# Shaping a minibinder for a DUF4087 domain-containing protein

The target is a DUF4087 domain-containing protein, and the sequence used here may represent just one of its domains. The binding site is a patch of loops that mixes aromatic and polar side chains. The binder is a helical minibinder of 68 residues. All structures and binding effects below are computed estimates that only experiments could confirm.

Target sequence: MAQNTAVPSTSRAAPLENRCGWFHNPTPGNATLTDRDGEWVISTQGGASAEGDWPVFTDAQWKKTNGHYGHGCACMKVVVDRSEQRVLRIASATAKPLKACREDRALPRP

Starting binder sequence: GKEELIRELREISRDANQDIKNFIGNFIDDLEKSDDVREVVRKKLEEMLYMPRPDPRPVPLMIDALRR

Co-folded model of the target and the binder:
């Protein structure tokens, strides 16, 4: 009883949260945001994909780790699904200097 | 030809979001390294199928390249 934890979709009430951390795009179609609370899935190949626009980084703000794929530092205003640790929607996103995340002791390595 | 495709990819990438910029960057690198443009294009079309929000603008030029 009461194992139905799914809250009906609200028409507008889902709160926006400001989450800052490492934005990863390590391979085509896969993206996550890793902040102090953990890893939030933004997109997977063949699976869930958050609505809204990804952050846009300058070359100085992007570290290539797999060809041109890699990671950057961002703050994003998002709607999340906490039970699945997924980003449902990106309302806005701001690229940050890489050092902002590197110097943030609450964040893991990228 | 290959050079025209690369030029158009660079133009598209200038204003693209990061996923598209990363895809295009790898595409250009592969085109520059390979003598087999059709195989590179075929592989990149396949990769686009797995992207949630691919940019459709390069597709006409990619198709033209396959016809050569």
């Amino acid at each position: 009883m009461a194992q139905n934890t799914a809250v009906p979709s609200t028409s507008r009430a889902a709160p926006l949260e400001n989450r800052c951390g490492w934005f990863h795009n390590p391979t085509p179609g896969n993206a996550t945001l890793t902040d102090r609370d953990g890893e939030w899935v933004i997109s997977t190949q063949g699976g869930a994909s958050a609505e809204g626009d990804w952050p846009v980084f300058t070359d100085a703000q992007w570290k290539k780790t797999n060809g041109h794929y890699g990671h950057g530092c961002a703050c994003m205003k998002v709607v999340v699904d906490r039970s699945e640790q997924r980003v449902l929607r990106i309302a806005s996103a701001t690229a940050k200097p890489l050092k902002a995340c590197r110097e943030d002791r609450a964040l893991p390595r990228p | 030809g290959k050079e025209e495709l690369i030029r158009e990819l660079r133009e598209i990438s200038r204003d693209a979001n990061q996923d598209i910029k990363n895809f295009i960057g790898n595409f250009i690198d592969d085109l520059e390294k390979s003598d087999d443009v059709r195989e590179v294009v075929r592989k990149k079309l396949e990769e686009m199928l797995y992207m949630p929000r691919p940019d459709p603008r390069p597709v006409p030029l990619m198709i033209d390249a396959l016809r050569r």

The site includes target residues N25, T27, P28, G29, Q45, S49, W54, F57, W62 and N66 through Y69. The starting binder lays its second helix, bearing Q18, D19, N22, N26 and D29, across the aromatic residues, while binder residues 50 to 53 make additional contacts. Each variant is built from the current lead, initially the starting binder, and compared with it. Substitutions always refer to the binder.

## Variant 1: N22->S + G25->A

Binder N22 hydrogen-bonds to target N25 and packs against target W62, H68 and Y69, while binder G25 only grazes target H68. The variant is predicted to bind worse and is dropped. It has no reliable docked structure. Serine may be too short to replace asparagine, or alanine's methyl group may crowd the histidine.

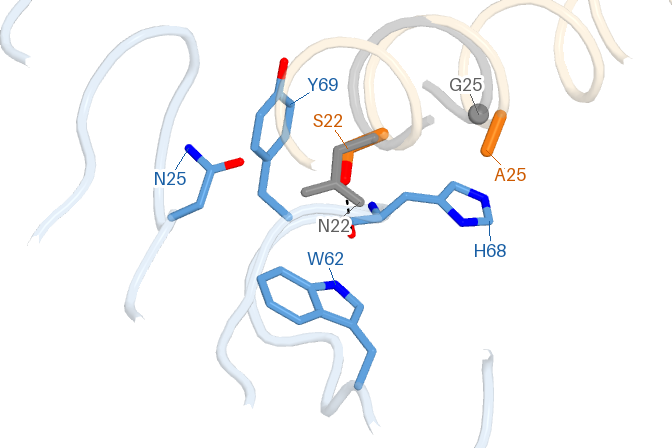
N22->S + G25->A near target N25, W62, H68 and Y69, with old side chains in gray, new ones in orange and target residues in blue. Only one of the repeated predictions is pictured each time, with dashes for its possible hydrogen bonds; the text goes by what most predictions agree on, which may be fewer bonds.

## Variant 2: K21->E + N22->Y + M51->Y

Alongside the well-connected N22, binder K21 brushes target V56, and binder M51 brushes target P28 and G29. This combination is a poorer predicted binder. It docks differently: Y22 lies against target N18, C20, C75, M76 and K77, Y51 hydrogen-bonds to target N18, and E21 skims target K96. Tyrosine may not fit where N22 sat, and the new contacts apparently do not compensate.

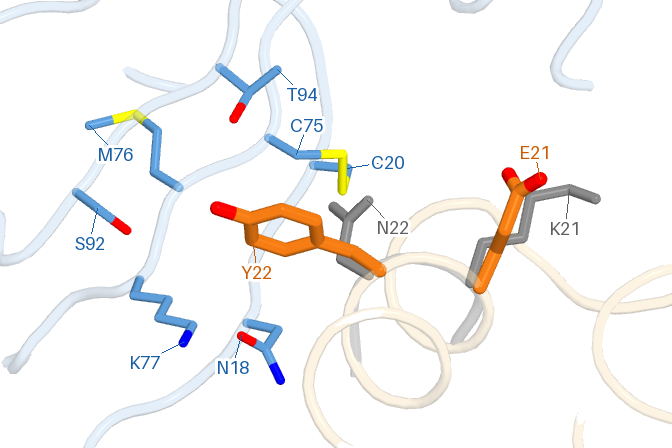
N22->Y and K21->E, with the old binder superposed, beside target N18, C20, C75, M76 and K77.

## Variant 3: Q18->T + N22->E + P52->N

Binder Q18 hydrogen-bonds to the target F57 backbone and packs on target F57 and W62. N22 lies a helical turn away, and binder P52 rests on target G29 and S49. The result is predicted to bind much worse, with no dependable placement on the target. Shortening position 18, charging position 22 and freeing the loop from proline could each contribute.

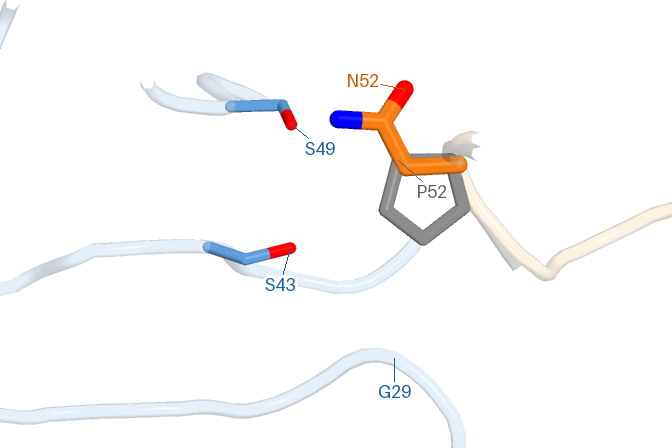
P52->N overlaid near target G29, S43 and S49.

## Variant 4: D19->Y + F23->K

Binder D19 packs against target W54, and binder F23 makes glancing contact with target Y69. This pair gives a far poorer predicted binder whose position is uncertain. Tyrosine may be too large for the space beside the tryptophan, while losing phenylalanine could disturb the binder's own packing.

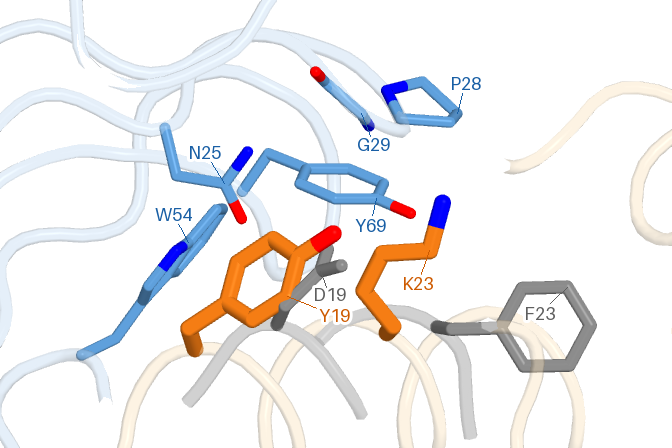
D19->Y + F23->K overlaid near target N25, P28, G29, W54 and Y69.

## Variant 5: N26->D + V59->I

Binder N26 hydrogen-bonds to the target H68 backbone and packs against target H68 and Y69. Binder V59, in the fourth helix, has no persistent target contact. The variant is predicted to bind better and becomes the current lead. D26 keeps the same contacts, and I59 stays off the interface. Aspartate preserves asparagine's shape and might accept a backbone hydrogen bond more strongly, but neither substitution can be credited alone.

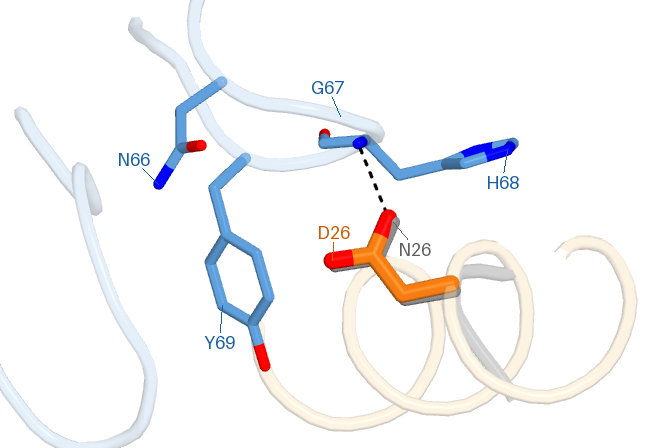
N26->D beside target N66, G67, H68 and Y69.

## Variant 6: D19->N + I63->L

Binder D19 sits against target W54, whereas binder I63 makes no lasting contact with the target. Although both substitutions are conservative, the variant is predicted to bind much worse. No trustworthy complex emerges. Asparagine is about the size of aspartate, so the carboxylate itself may matter at position 19, though an internal effect of L63 remains possible.

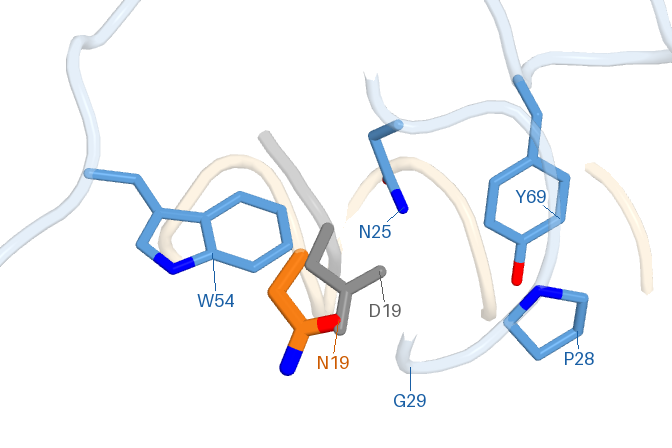
D19->N near target N25, P28, G29, W54 and Y69.

## Variant 7: D19->H + R53->Y

Here D19, the neighbor of target W54, changes along with binder R53, which hydrogen-bonds to the target G52 backbone and forms a salt bridge with target D53. A far poorer predicted binder results, without a well-defined docking mode. Tyrosine cannot form that salt bridge and histidine lacks a carboxylate, so either loss could be responsible.

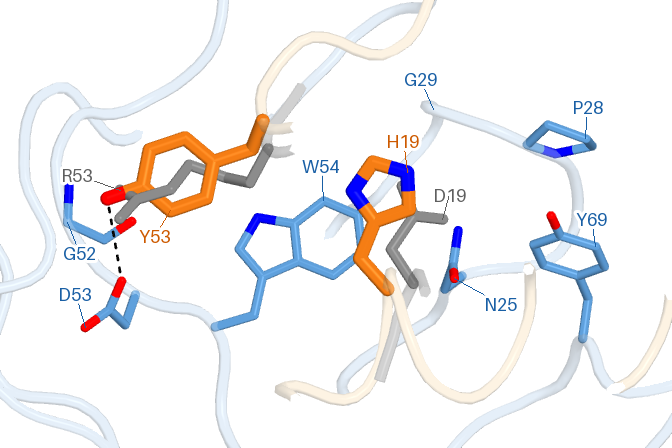
D19->H + R53->Y near target N25, G52, D53, W54 and Y69.

## Variant 8: G25->H + D26->K + P52->L

In the current lead, the binder G25 backbone hydrogen-bonds to target H68. Binder D26 bonds to that histidine's backbone and packs on target H68 and Y69, and binder P52 touches target G29. The variant is predicted to bind far worse and cannot be placed reliably. Added bulk and a reversed charge beside H68 are plausible causes, with the loop change a further unknown.

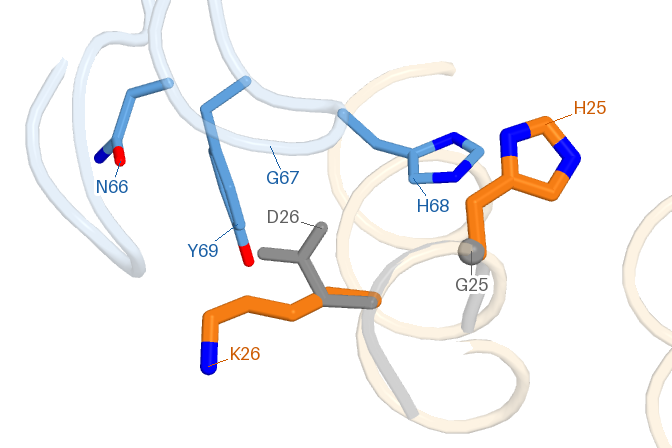
G25->H and D26->K overlaid near target N66, G67, H68 and Y69.

## Variant 9: E8->K + P60->R

Neither binder E8, in the first helix, nor binder P60, in the fourth, touches the target consistently. The pair yields a better predicted binder, which takes over as the current lead. The new side chains also stay off the interface, yet binder D19 gains side-chain and backbone hydrogen bonds to target Y69, and binder M51 now packs on target P28. The effect is presumably indirect, perhaps through added positive charge or a more regular helix without proline.

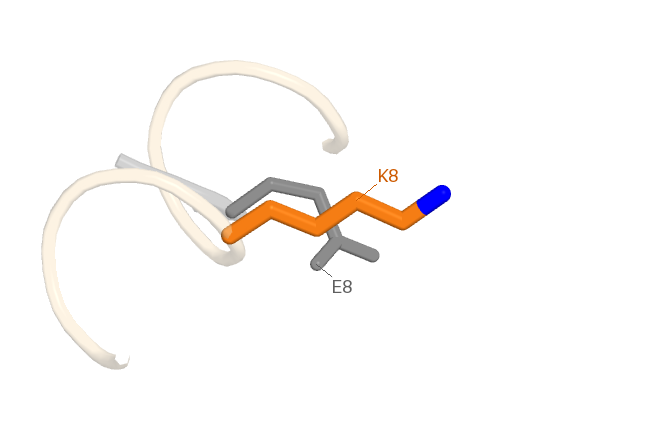
E8->K, with no target residue near enough to be drawn.

## Variant 10: G25->V + R53->K

Binder G25 now just brushes target H68, and binder R53 hydrogen-bonds to the backbones of target A50 and G52. With both replaced, the binder is predicted to bind much worse, and its placement is unresolved. Branched valine may crowd H68. Lysine keeps the positive charge but lacks arginine's broad hydrogen-bonding group, which could also matter.

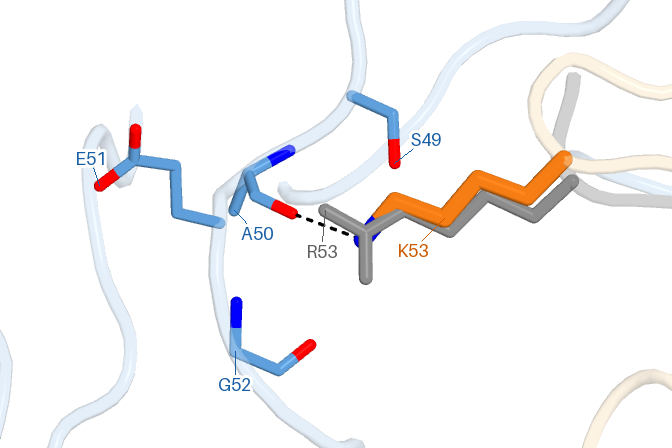
R53->K near target S49, A50, E51 and G52.

## Variant 11: D19->Q + Y50->L

In the current lead, binder D19 hydrogen-bonds to target N25, Y69 and the G29 backbone while packing on target W54. Binder Y50 only skims target Q45. This variant is a poorer predicted binder. Q19 keeps only the W54 packing, and L50 makes no regular contact. The binder shifts, gaining hydrogen bonds to target P55, H68 and Y69, but N22 loses its packing on target W62 and H68. Longer, neutral glutamine seems unable to reproduce aspartate's network.

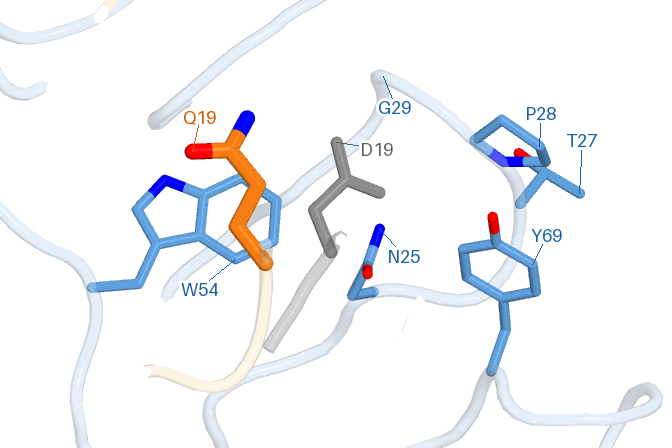
D19->Q near target N25, T27, P28, G29, W54 and Y69.

## Variant 12: E11->R + P52->M + P58->L

Binder P52 packs on target G29 and S49, while binder E11 and P58 have no sustained target contacts. The variant is predicted to bind better, and all three substitutions pass into the current lead. M52 packs on target P28, while R11 and L58 remain off the interface. Binder Q18 gains packing on target W54 and binder R53 on target S49, although D26 loses target Y69 and R53 loses its bond to target G52. Flexible, nonpolar methionine may suit the proline ring, but its contribution is not isolated.

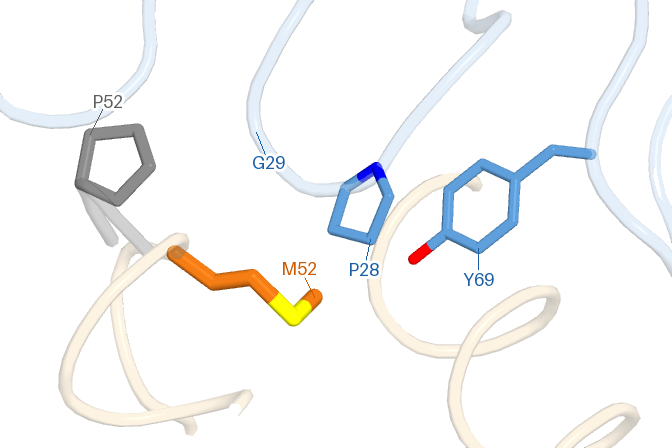
P52->M, with the old binder superposed, beside target P28, G29 and Y69.

## Variant 13: Q18->V + G25->L

Binder Q18 lies against target W54, F57 and W62, and G25 is in light contact with target H68. These hydrophobic replacements make a much poorer predicted binder. V18 keeps the aromatic contacts, adds target F23 and forms a backbone hydrogen bond with target P55. L25 packs on H68, while binder R53 loses its packing on target S49. The contacts do not readily explain so large a decline; extra packing alone is no guarantee of improvement.

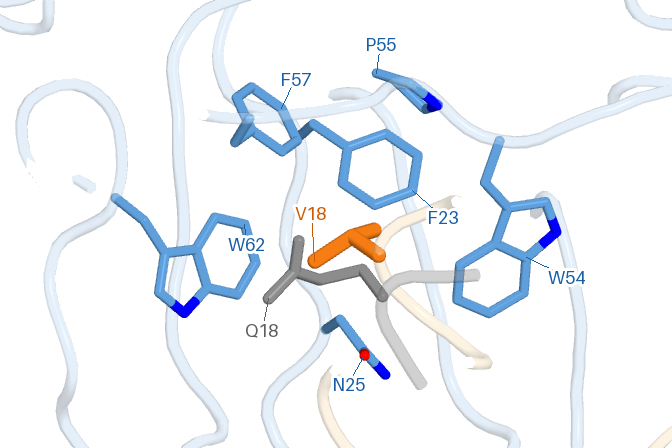
Q18->V among target F23, N25, W54, P55, F57 and W62.

## Variant 14: N22->F + D26->N

Binder N22 still bonds to target N25 amid target W62, H68 and Y69, and binder D26 bonds to and packs on target H68. The variant is predicted to bind far worse, with no convincing docked arrangement. Because the starting binder docks with N26, suspicion falls mainly on phenylalanine, which is bulky and cannot supply asparagine's hydrogen bond.

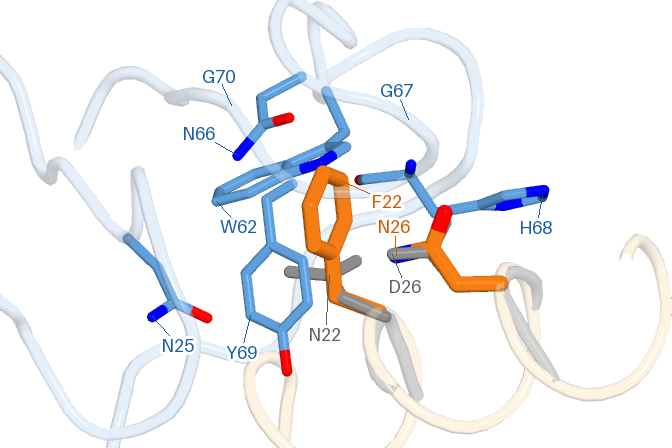
N22->F + D26->N overlaid near target N25, W62, H68 and Y69.

## Variant 15: Q18->Y + D19->S

Binder Q18 packs on target W54, F57 and W62, and adjacent D19 hydrogen-bonds to target N25, G29 and Y69. Changing both produces a far poorer predicted binder with no settled orientation. Tyrosine may overfill the aromatic cluster, and serine is probably too short to reach all of aspartate's partners.

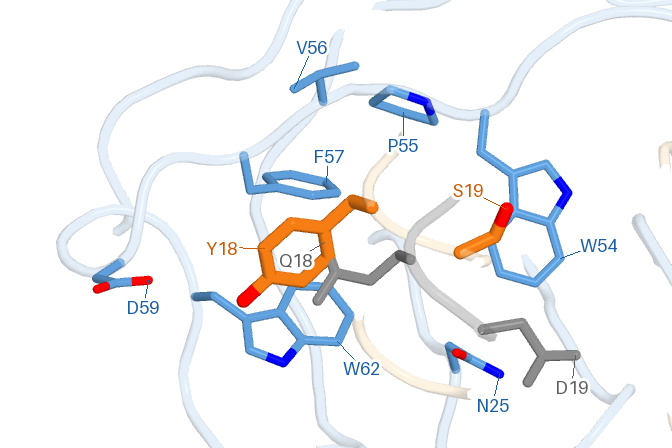
Q18->Y + D19->S near target N25, W54, P55, F57 and W62.

## Variant 16: D19->Q + G25->S + D29->E

Binder D19 holds its polar network beside target W54, G25 grazes target H68, and binder D29 hydrogen-bonds to that histidine. This set is predicted to bind much worse, and its docking is uncertain. The decline exceeds that of variant 11, which also carries Q19. Serine and the longer glutamate may therefore add a penalty near H68, though the two variants come from different leads.

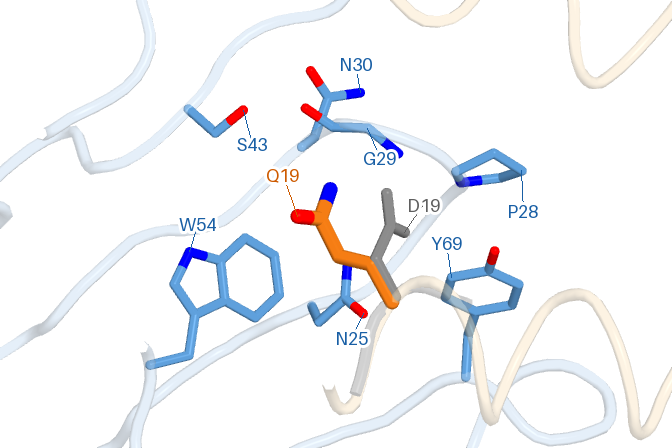
D19->Q overlaid near target N25, P28, G29, W54 and Y69.

## Variant 17: N22->G + D26->L + R53->L

Binder N22, D26 and R53 hydrogen-bond to target N25, the H68 backbone and S49, respectively. The variant is a much poorer predicted binder. It adopts another orientation, with G22 scarcely reaching target H68, L26 on target T58 and W62, and L53 on target P28. Side-chain hydrogen bonds probably help set the binder's register, and none of these replacements can make them.

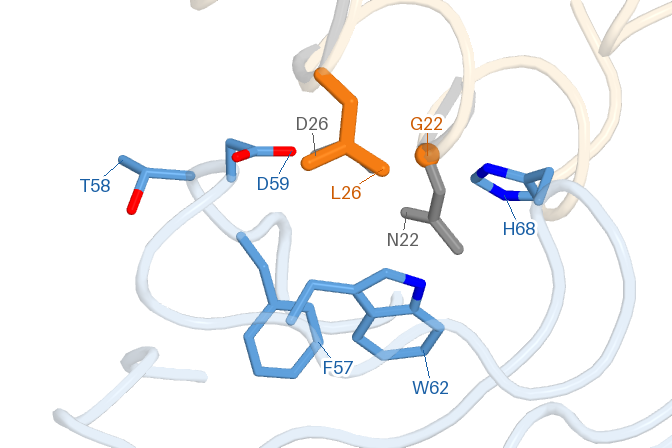
N22->G and D26->L, with the old binder superposed, near target F57, T58, D59, W62 and H68.

## The final design

The best design is variant 12, which carries E8->K + E11->R + N26->D + P52->M + P58->L + V59->I + P60->R. It is predicted to bind far better than the starting binder, and its interface is modelled with confidence.

Final binder sequence: GKEELIRKLRRISRDANQDIKNFIGDFIDDLEKSDDVREVVRKKLEEMLYMMRPDPRLIRLMIDALRR

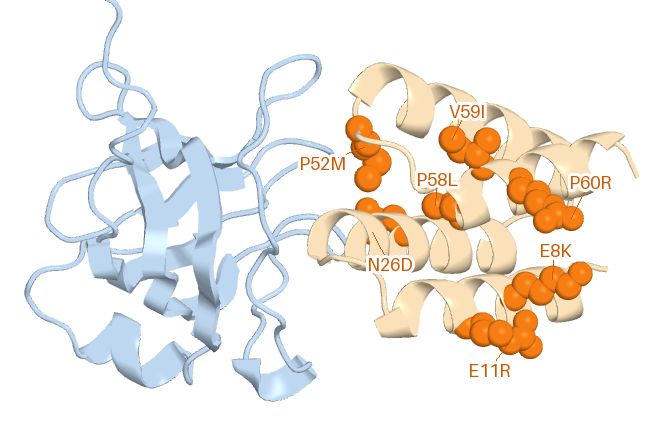
The final complex, with the target in pale blue, the binder in pale orange and side chains that differ from the start as orange spheres.

## What this target wants from a binder

The predictions favor a helix that sets compact polar side chains among the target's aromatic loops. Binder position 19 suits aspartate, which bonds to target N25, G29 and Y69. Position 22 suits asparagine, bonded to target N25 between W62, H68 and Y69. Glutamine at 18 covers target W54, F57 and W62, and the binder F23 backbone bonds to target Y69. Around target H68, the preferred arrangement is glycine at 25 with aspartates at 26 and 29.

Beyond this helix, the models favor methionines at binder positions 51 and 52 against target P28, and arginine at 53 against target S49. Added positive charge and proline replacements away from the interface accompany predicted gains, though their mechanism is unclear.

The predictions argue against replacing binder Q18, D19, N22, G25 or R53, even conservatively, and against trading the helix's polar contacts for hydrophobic bulk. Since every variant combines substitutions, these preferences rest on recurring patterns rather than on tests of single residues.